# Interface mutations in a nanobody against a Leucobacter DUF306 protein

The target was a DUF306 domain-containing protein from Leucobacter.

Target sequence: MDAAEDARDDAAETTIASEVVGTWKAEEAGDVAAELTFESGGALSGSDGCNTLTGRWEADETRIEFDDVAITQKECIGIEPWLGRLDEATLSGDTLTIFDEAETQIGTLHRS

Starting nanobody, numbered sequentially along the chain: EVQLVESGGGVVQPGRSLRLSCAASGFTFRFKKMHWVRQAPGKGLEWIGYIRSGGETDYNPSLKSLVTISRDDSTNTLYLQMNSLRAEDTAIYYCAKRGSVQPEGESPFDFAYWGKGTLVTVSS

The two are predicted to dock like this:
């Protein structure tokens, strides 16, 4: 398989995957900001504004799925975090929309 | 709604092989890590192994030479191949899946979803 065909196939199968790599942050005022960082190898890290998350992500042409996400269990007084309920996401431009296991939108993050 | 249904159990002679299946529905199977767990009569749960998205596996070291986990993402099916079965492999075999997010420090058997199990009896 020549290099040109390999590059073409990788690009076609990783459009969302290539675009999501990086750090994404919530813009909510008054709360500790939620954030996620996507690494090109599938590693995921972040914070829900209180606890830290570590895990993995995968993507196809339409969505991002999260798996193996561990979250710390610090007591979060006066804070109502939402990122710990994540299950999947969609990407549109610079907006990453996060859904829970019930396919309910739980928040948005923006490219930083 | 997540559902996991095991099949393929039954009575088998020592030294034989058996393949178990787990039909999955209600989630995007190809993205999720899946586990096999067993419980022998009168004993605690024993983790067998997992298979990740993309096919990477890891096994309980005591069982690694006896089992192979595979998946078919086109049919949403998880498999457990068991070879050279022994009487001590008699157990109920479960497929299991964790939730997308798990609190740190939880028990290794805190799976969010379990199948009903399929009984394997190894008997001459």
């Amino acid at each position: 398989m020549d290099a040109a065909e390999d590059a073409r196939d990788d690009a076609a199968e990783t459009t969302i995957a290539s675009e999501v790599v990086g750090t994404w942050k919530a813009e909510e005022a008054g709360d500790v900001a939620a954030e996620l960082t996507f690494e090109s190898g599938g590693a995921l890290s972040g914070s829900d504004g209180c606890n830290t998350l570590t895990g993995r992500w995968e993507a196809d042409e339409t969505r991002i799925e999260f798996d193996d996400v561990a979250i710390t269990q610090k007591e979060c007084i006066g804070i109502e975090p939402w990122l710990g309920r994540l299950d999947e996401a969609t990407l549109s431009g610079d907006t990453l929309t996060i859904f829970d296991e019930a396919e309910t939108q739980i928040g948005t993050l923006h490219r930083s | 709604e997540v559902q996991l249904v095991e099949s393929g159990g039954g009575v088998v002679q020592p030294g034989r092989s058996l393949r178990l299946s787990c039909a999955a529905s209600g989630f995007t199977f190809r993205f999720k890590k899946m586990h096999w767990v067993r419980q022998a009569p009168g004993k605690g749960l024993e983790w067998i192994g997992y298979i990740r998205s993309g096919g990477e596996t890891d096994y309980n070291p005591s069982l690694k030479s006896l089992v192979t986990i595979s998946r078919d993402d086109s049919t949403n099916t998880l498999y457990l191949q068991m070879n050279s079965l022994r009487a001590e492999d008699t157990a109920i075999y479960y497929c299991a899946k964790r939730g997308s997010v798990q609190p740190e420090g939880e028990s290794p058997f805190d799976f969010a979803y379990w199948g009903k199990g399929t009984l394997v009896t190894v008997s001459s």

All structures and binding outcomes described here were computed, and experiments would be needed to confirm them.

## CDR1 and the CDR3 backbone pairing

R30F+F31L ranked worse than the starting design, which served as the initial reference. In CDR1, Arg30 had formed a salt bridge with target Asp60, and Phe31 had rested against target Glu58, Ala59, Asp60 and Glu65. Phe30 only grazed Asp60, and Leu31 kept only Glu65. Lost charge pairing and reduced packing probably both contributed.

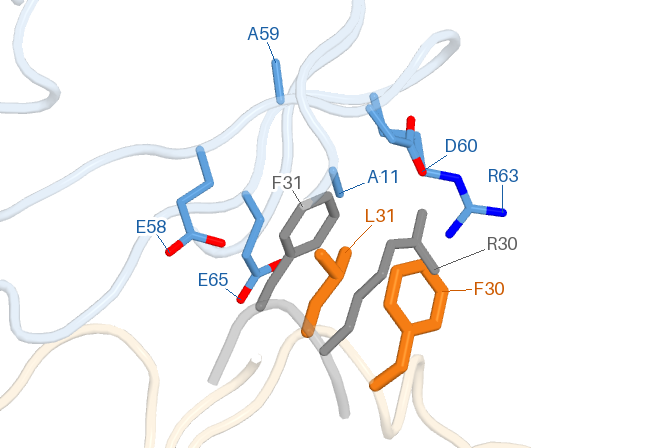
R30F+F31L, with old side chains in gray, new ones in orange and target residues, including Glu58, Asp60 and Glu65, in blue. In every panel, a dashed line is a polar contact in that particular model; the discussion ignores those that don't recur across predictions.

F31H+V101L+E104R was predicted to bind far worse. In the reference CDR3, Val101 had sat against target Val69, Ile71, Gly84 and Leu86, while Glu104 had run alongside target Ile71 to Gln73. The mutant, which also altered Phe31, could not be placed reliably, leaving the cause unresolved.

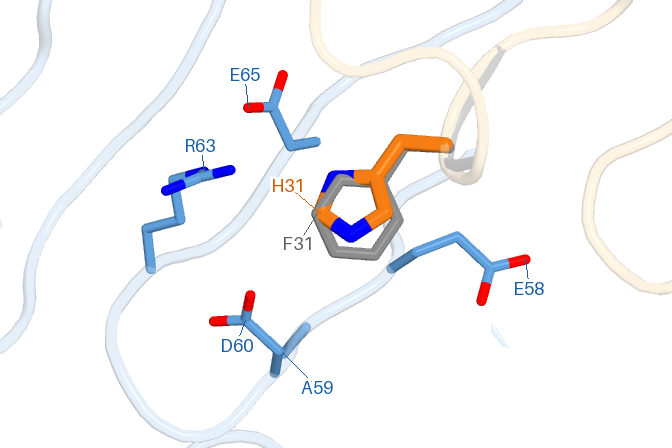
F31H superimposed on the reference pose, near target Glu58, Ala59, Asp60 and Glu65.

Q102I ranked about the same as the reference and was not retained. Glutamine and isoleucine at this CDR3 position made the same main-chain hydrogen bonds with target Val69 and Ile71. Such strand-like pairing uses only backbone atoms, which may explain the tolerance.

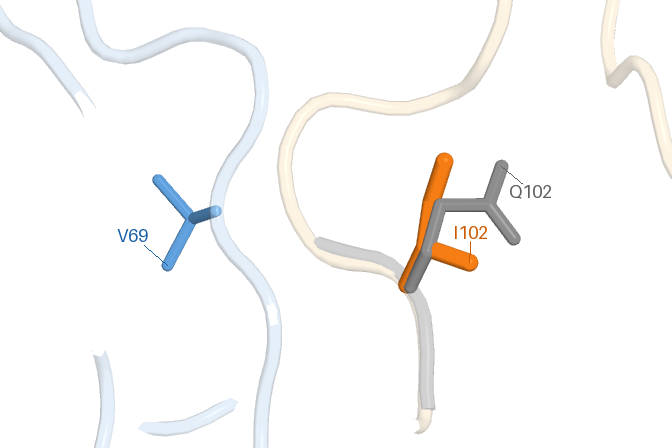
Q102I beside target Val69.

S100M+E104K underperformed badly in silico. Binder Ser100 had hydrogen-bonded to target Asp87 and paired with the backbone of target Val69. Methionine cannot replace a hydroxyl, and lysine reversed the charge at position 104, but no dependable pose emerged to show which mattered.

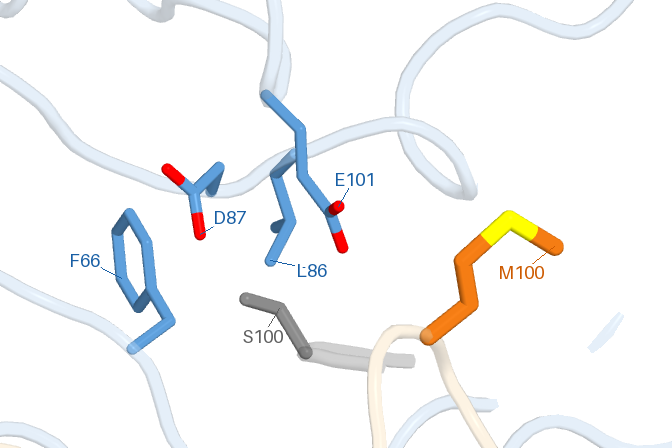
S100M overlaid on the reference pose, with target Phe66, Leu86, Asp87 and Glu101.

K33E+R98G+P103A was computed to be highly unfavorable. Binder Lys33 had formed a salt bridge with target Asp68, Pro103 had leaned on target Gln73, and Arg98 had made no lasting contact. The mutant's binding mode was uncertain. Repulsion from Asp68 and a more flexible CDR3 were both plausible causes.

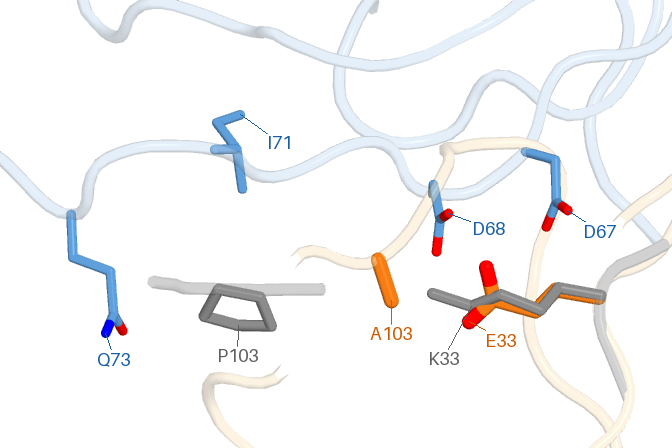
K33E+P103A on the reference pose, with target Asp67, Asp68, Ile71 and Gln73.

## Around target Glu58 and the Asp67–Gln73 segment

S53D left the ranking essentially unchanged and was not kept. In CDR2, Ser53 had only brushed target Glu58. Aspartate put a like charge beside it, and binder Phe31 lost some packing, while binder Thr28 gained a hydrogen bond to target Glu88. These changes may have offset one another.

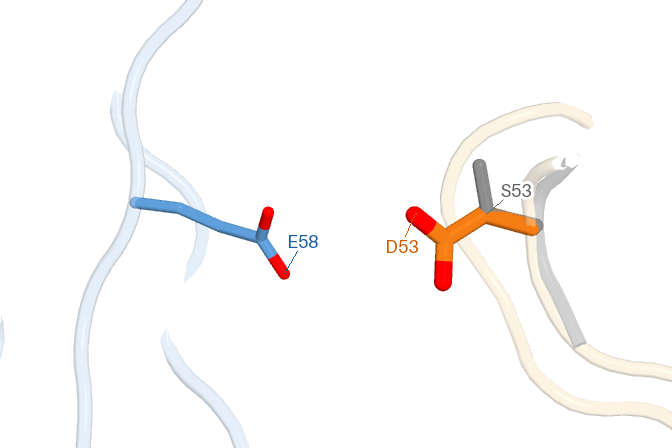
S53D near target Glu58, with the previous binder overlaid on the new pose.

K33S+E104I was predicted to bind better and became the reference. Binder Ser33 replaced the salt bridge to target Asp68 with hydrogen bonds to Asp67 and Asp68. Binder Ile104 preserved the backbone bonds to target Ile71 and Gln73, and extended the packing on Ile71 and Thr72 to Ala70. A branched hydrocarbon plausibly suited this partly nonpolar stretch, although neither mutation was tested alone.

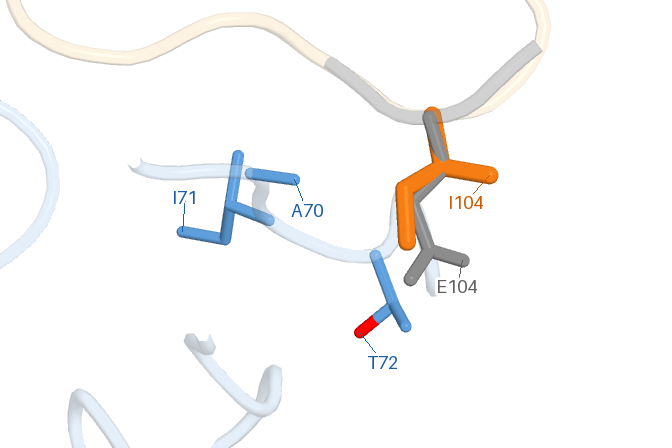
E104I alongside target Ala70, Ile71 and Thr72.

S33Y was predicted to destabilize the complex substantially. Tyrosine lay against target Asp67 but made none of the serine's hydrogen bonds, and the salt bridge between binder Arg52 and target Asp68 disappeared. Since flexible lysine had been accommodated here, the rigid ring probably fitted poorly into this polar network.

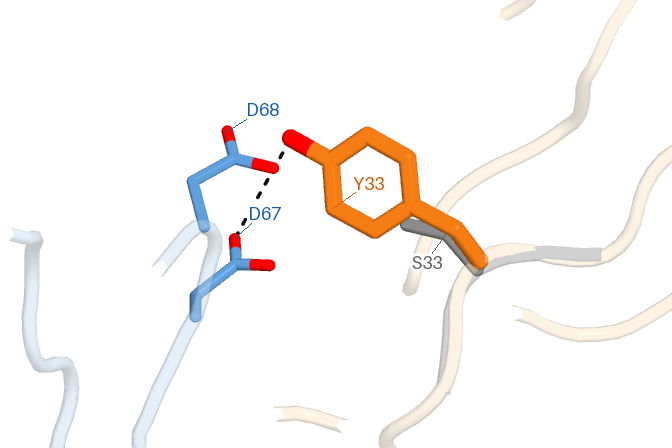
S33Y near target Asp67 and Asp68, with the previous binder overlaid on the new pose.

R30F+S33A+P103L ranked far worse. It removed the charge that paired with target Asp60, the hydroxyl that bonded to target Asp67 and Asp68, and the proline next to target Gln73. Without a trustworthy model of the complex, these losses could not be weighed separately.

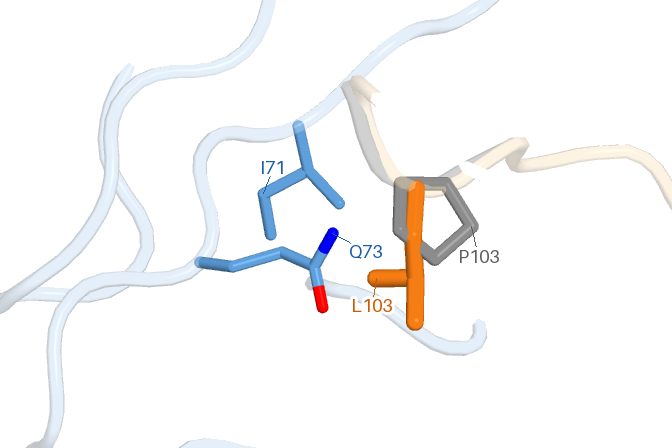
P103L with target Ile71 and Gln73.

S53N+Y113N underperformed the reference in silico. Binder Ser53, which by this stage hydrogen-bonded to target Glu58, gave way to an asparagine that merely rested against it. In CDR3, the shorter Asn113 lost the tyrosine's hydrogen bond to target Glu101. Either loss could have accounted for the decline.

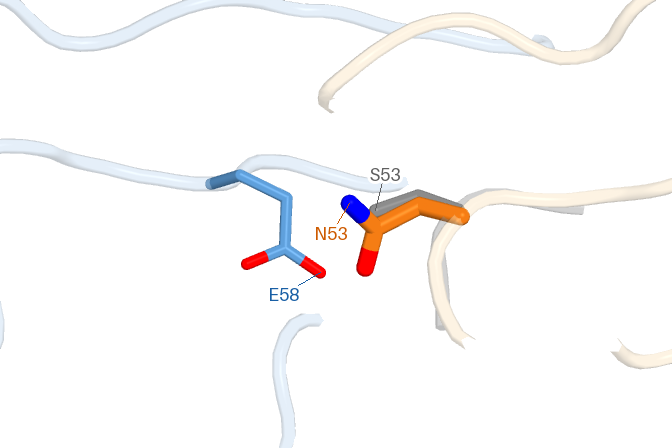
S53N beside target Glu58.

S53N+V101N+P103N was predicted to bind far worse, and no well-defined pose was found. Besides altering the contact with target Glu58, it put polar amides in place of nonpolar CDR3 side chains. Asparagine at binder position 101 seemed a poor match for target Val69, Ile71 and Leu86, though its effect was not isolated.

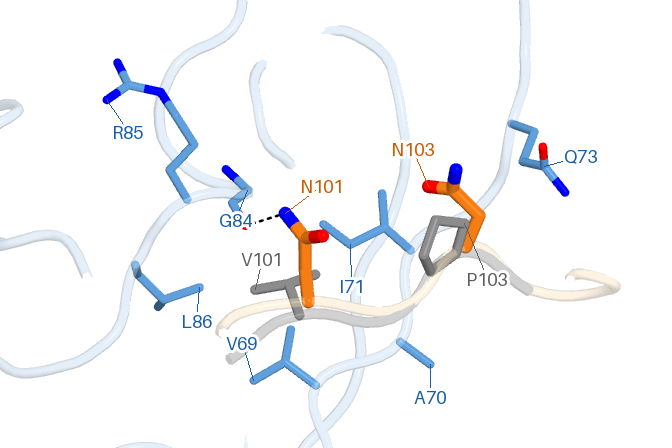
V101N+P103N with target residues including Val69, Ile71, Gln73 and Leu86.

## The CDR3 periphery and the packing surfaces

D110N outperformed the reference in silico and was carried forward. Neither aspartate nor asparagine at this CDR3 position touched the target consistently, so direct contacts did not explain the gain. Removing a negative charge may have eased long-range repulsion from the acidic target.

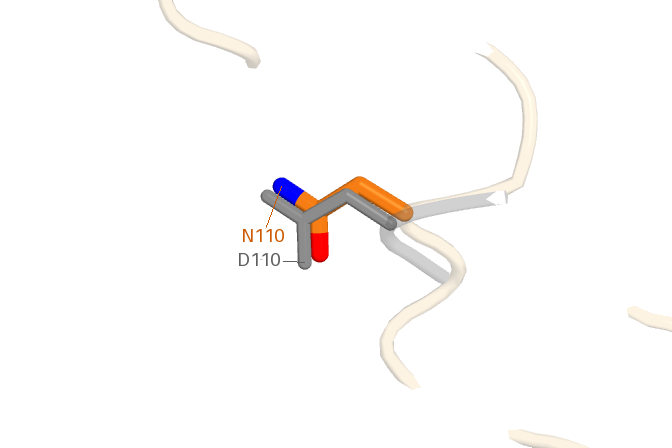
D110N, with no target residue near enough to be shown.

F31D+V101L was computed to be strongly unfavorable and gave no reliable pose. Aspartate replaced a ring that had lain against target Glu58, Asp60 and Glu65, where repulsion would be expected. Leucine may also have fitted less well than valine against target Val69, Ile71 and Gly84.

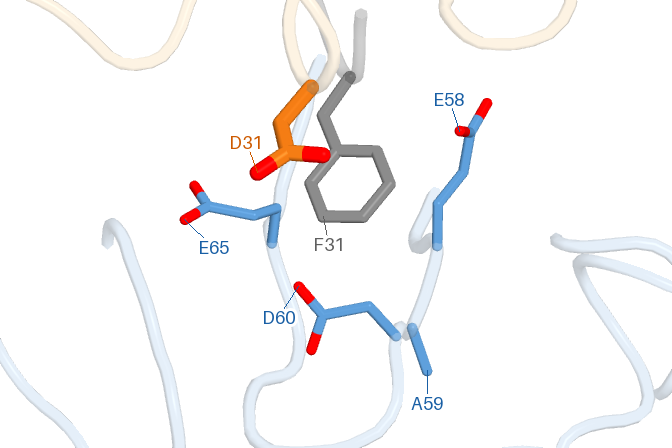
F31D with target Glu58, Ala59, Asp60 and Glu65.

I104N+Y113N ranked about level with the reference and was not adopted. Binder Asn104 lost contact with target Ala70 but kept the backbone bonds and the packing on Ile71 and Thr72. Binder Asn113 again failed to engage target Glu101. Neither isoleucine nor tyrosine therefore appeared essential, hinting that S53N had contributed to the decline of S53N+Y113N.

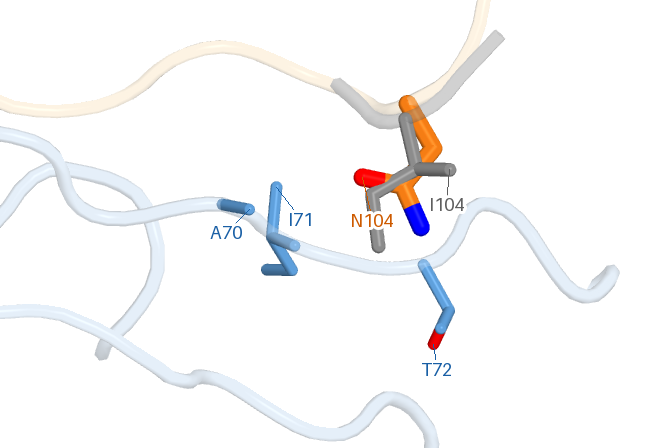
I104N alongside target Ala70, Ile71 and Thr72.

## Around target Glu65, Asp87 and Glu101

K32D was predicted to destabilize the complex severely. In CDR1, Lys32 had formed salt bridges with target Glu65 and Asp87 and a hydrogen bond to the backbone of target Phe66. Aspartate lost these and sat near the like charge of target Asp67. As a single mutation, it gave the clearest indication that this acidic site favored a positive partner.

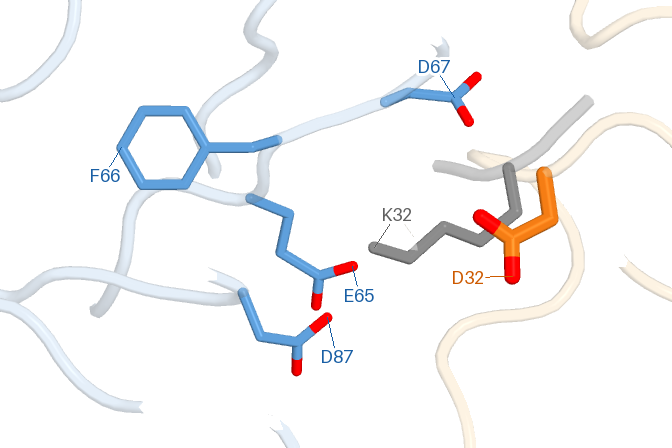
K32D among target Glu65, Phe66, Asp67 and Asp87.

K32R+G99S+E106A was computed to be favorable and became the reference. Binder Arg32 kept the lysine's interactions, added packing against target Glu65 and Asp67, and reached the backbone of target Asp87, consistent with the broader hydrogen-bonding capacity of a guanidinium group. In CDR3, Ser99 hydrogen-bonded to target Glu101, which glycine had scarcely reached, and Ala106 removed an acid that had only skimmed target Gln73. Any of these mutations could have contributed.

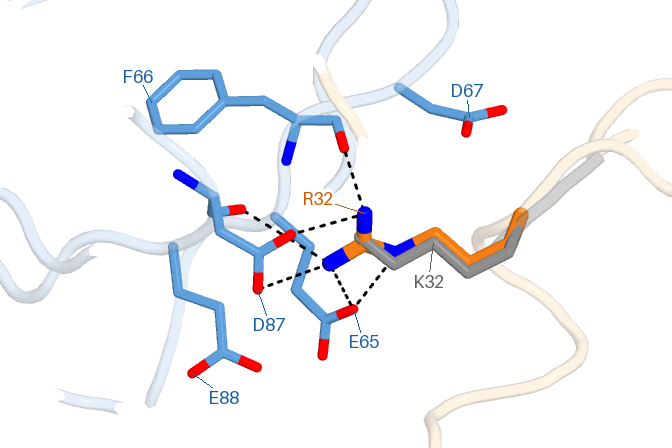
K32R among target Glu65, Phe66, Asp67, Asp87 and Glu88.

R32D+G55N+Q102L ranked far worse, and its placement on the target was uncertain. Binder Gly55 in CDR2 had made no persistent contact, and Gln102 had bonded through its backbone and tolerated isoleucine. Given the K32D result, charge reversal next to target Glu65 and Asp87 was the likeliest cause.

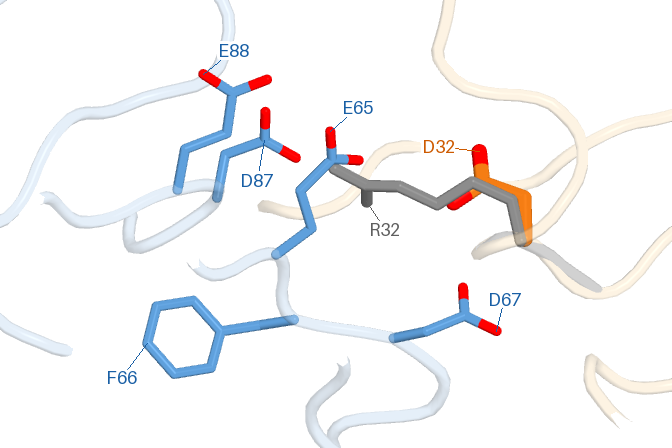
R32D superimposed on the reference pose, near target Glu65, Asp67 and Asp87.

S53G+S100Y was predicted to bind far worse and yielded no convincing pose. Glycine removed the hydroxyl that had bonded to target Glu58. Binder Ser100 had been hydrogen-bonded to target Phe66, Val69, Asp87 and Glu101, in a setting that probably left little room for tyrosine. This reading agreed with the S100M+E104K result, although position 100 was never mutated alone.

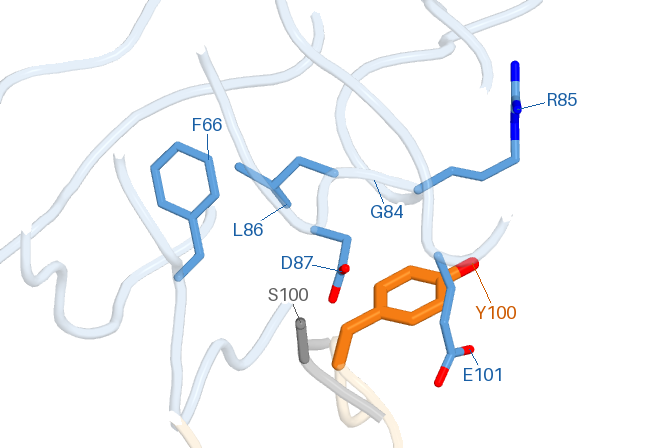
S100Y overlaid on the reference pose, near target Phe66, Leu86, Asp87 and Glu101.

## The interface as a whole

The best design carried K32R+K33S+G99S+E104I+E106A+D110N. It ranked far better than the starting nanobody, and its interface was predicted with confidence.

Final sequence: EVQLVESGGGVVQPGRSLRLSCAASGFTFRFRSMHWVRQAPGKGLEWIGYIRSGGETDYNPSLKSLVTISRDDSTNTLYLQMNSLRAEDTAIYYCAKRSSVQPIGASPFNFAYWGKGTLVTVSS

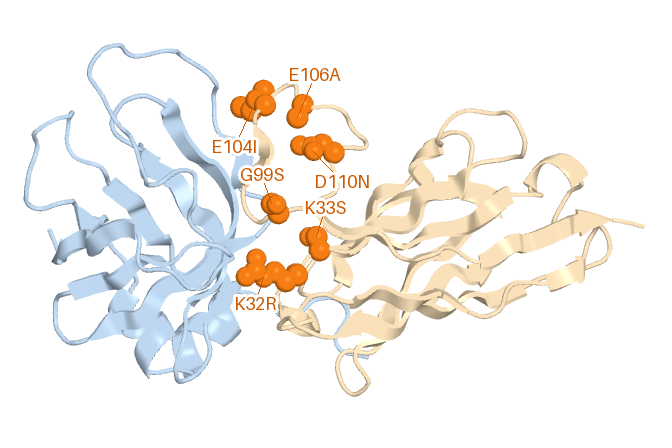
The final complex, with the target in pale blue, the binder in pale orange and side chains that differ from the start as orange spheres.

The predictions favored a binder that met the target's acidic surface with positive charges and small hydrogen-bond donors. The best-supported preference was for arginine or lysine at binder position 32, facing target Glu65 and Asp87. Around it, binder Arg30 and Arg52 paired with target Asp60 and Asp68, respectively, and binder Phe31 supplied broad aromatic packing. Serines at binder positions 33, 53, 99 and 100 offered hydroxyls to target carboxylates.

In CDR3, the models favored backbone pairing with target Val69 and Ile71, a compact nonpolar Val101, and Pro103 against target Gln73. Binder position 102 accepted glutamine or isoleucine, and position 104 accepted neutral isoleucine or asparagine. Removing the acid at position 110 was predicted to help even without direct contact.

The predictions argued most directly against an acid at binder position 32 and a bulky ring at 33. Mutants with large residues at 100, replacements for Phe31 or Val101, or positive charges at 104 also fared poorly in silico, but those changes were only examined in combination with others.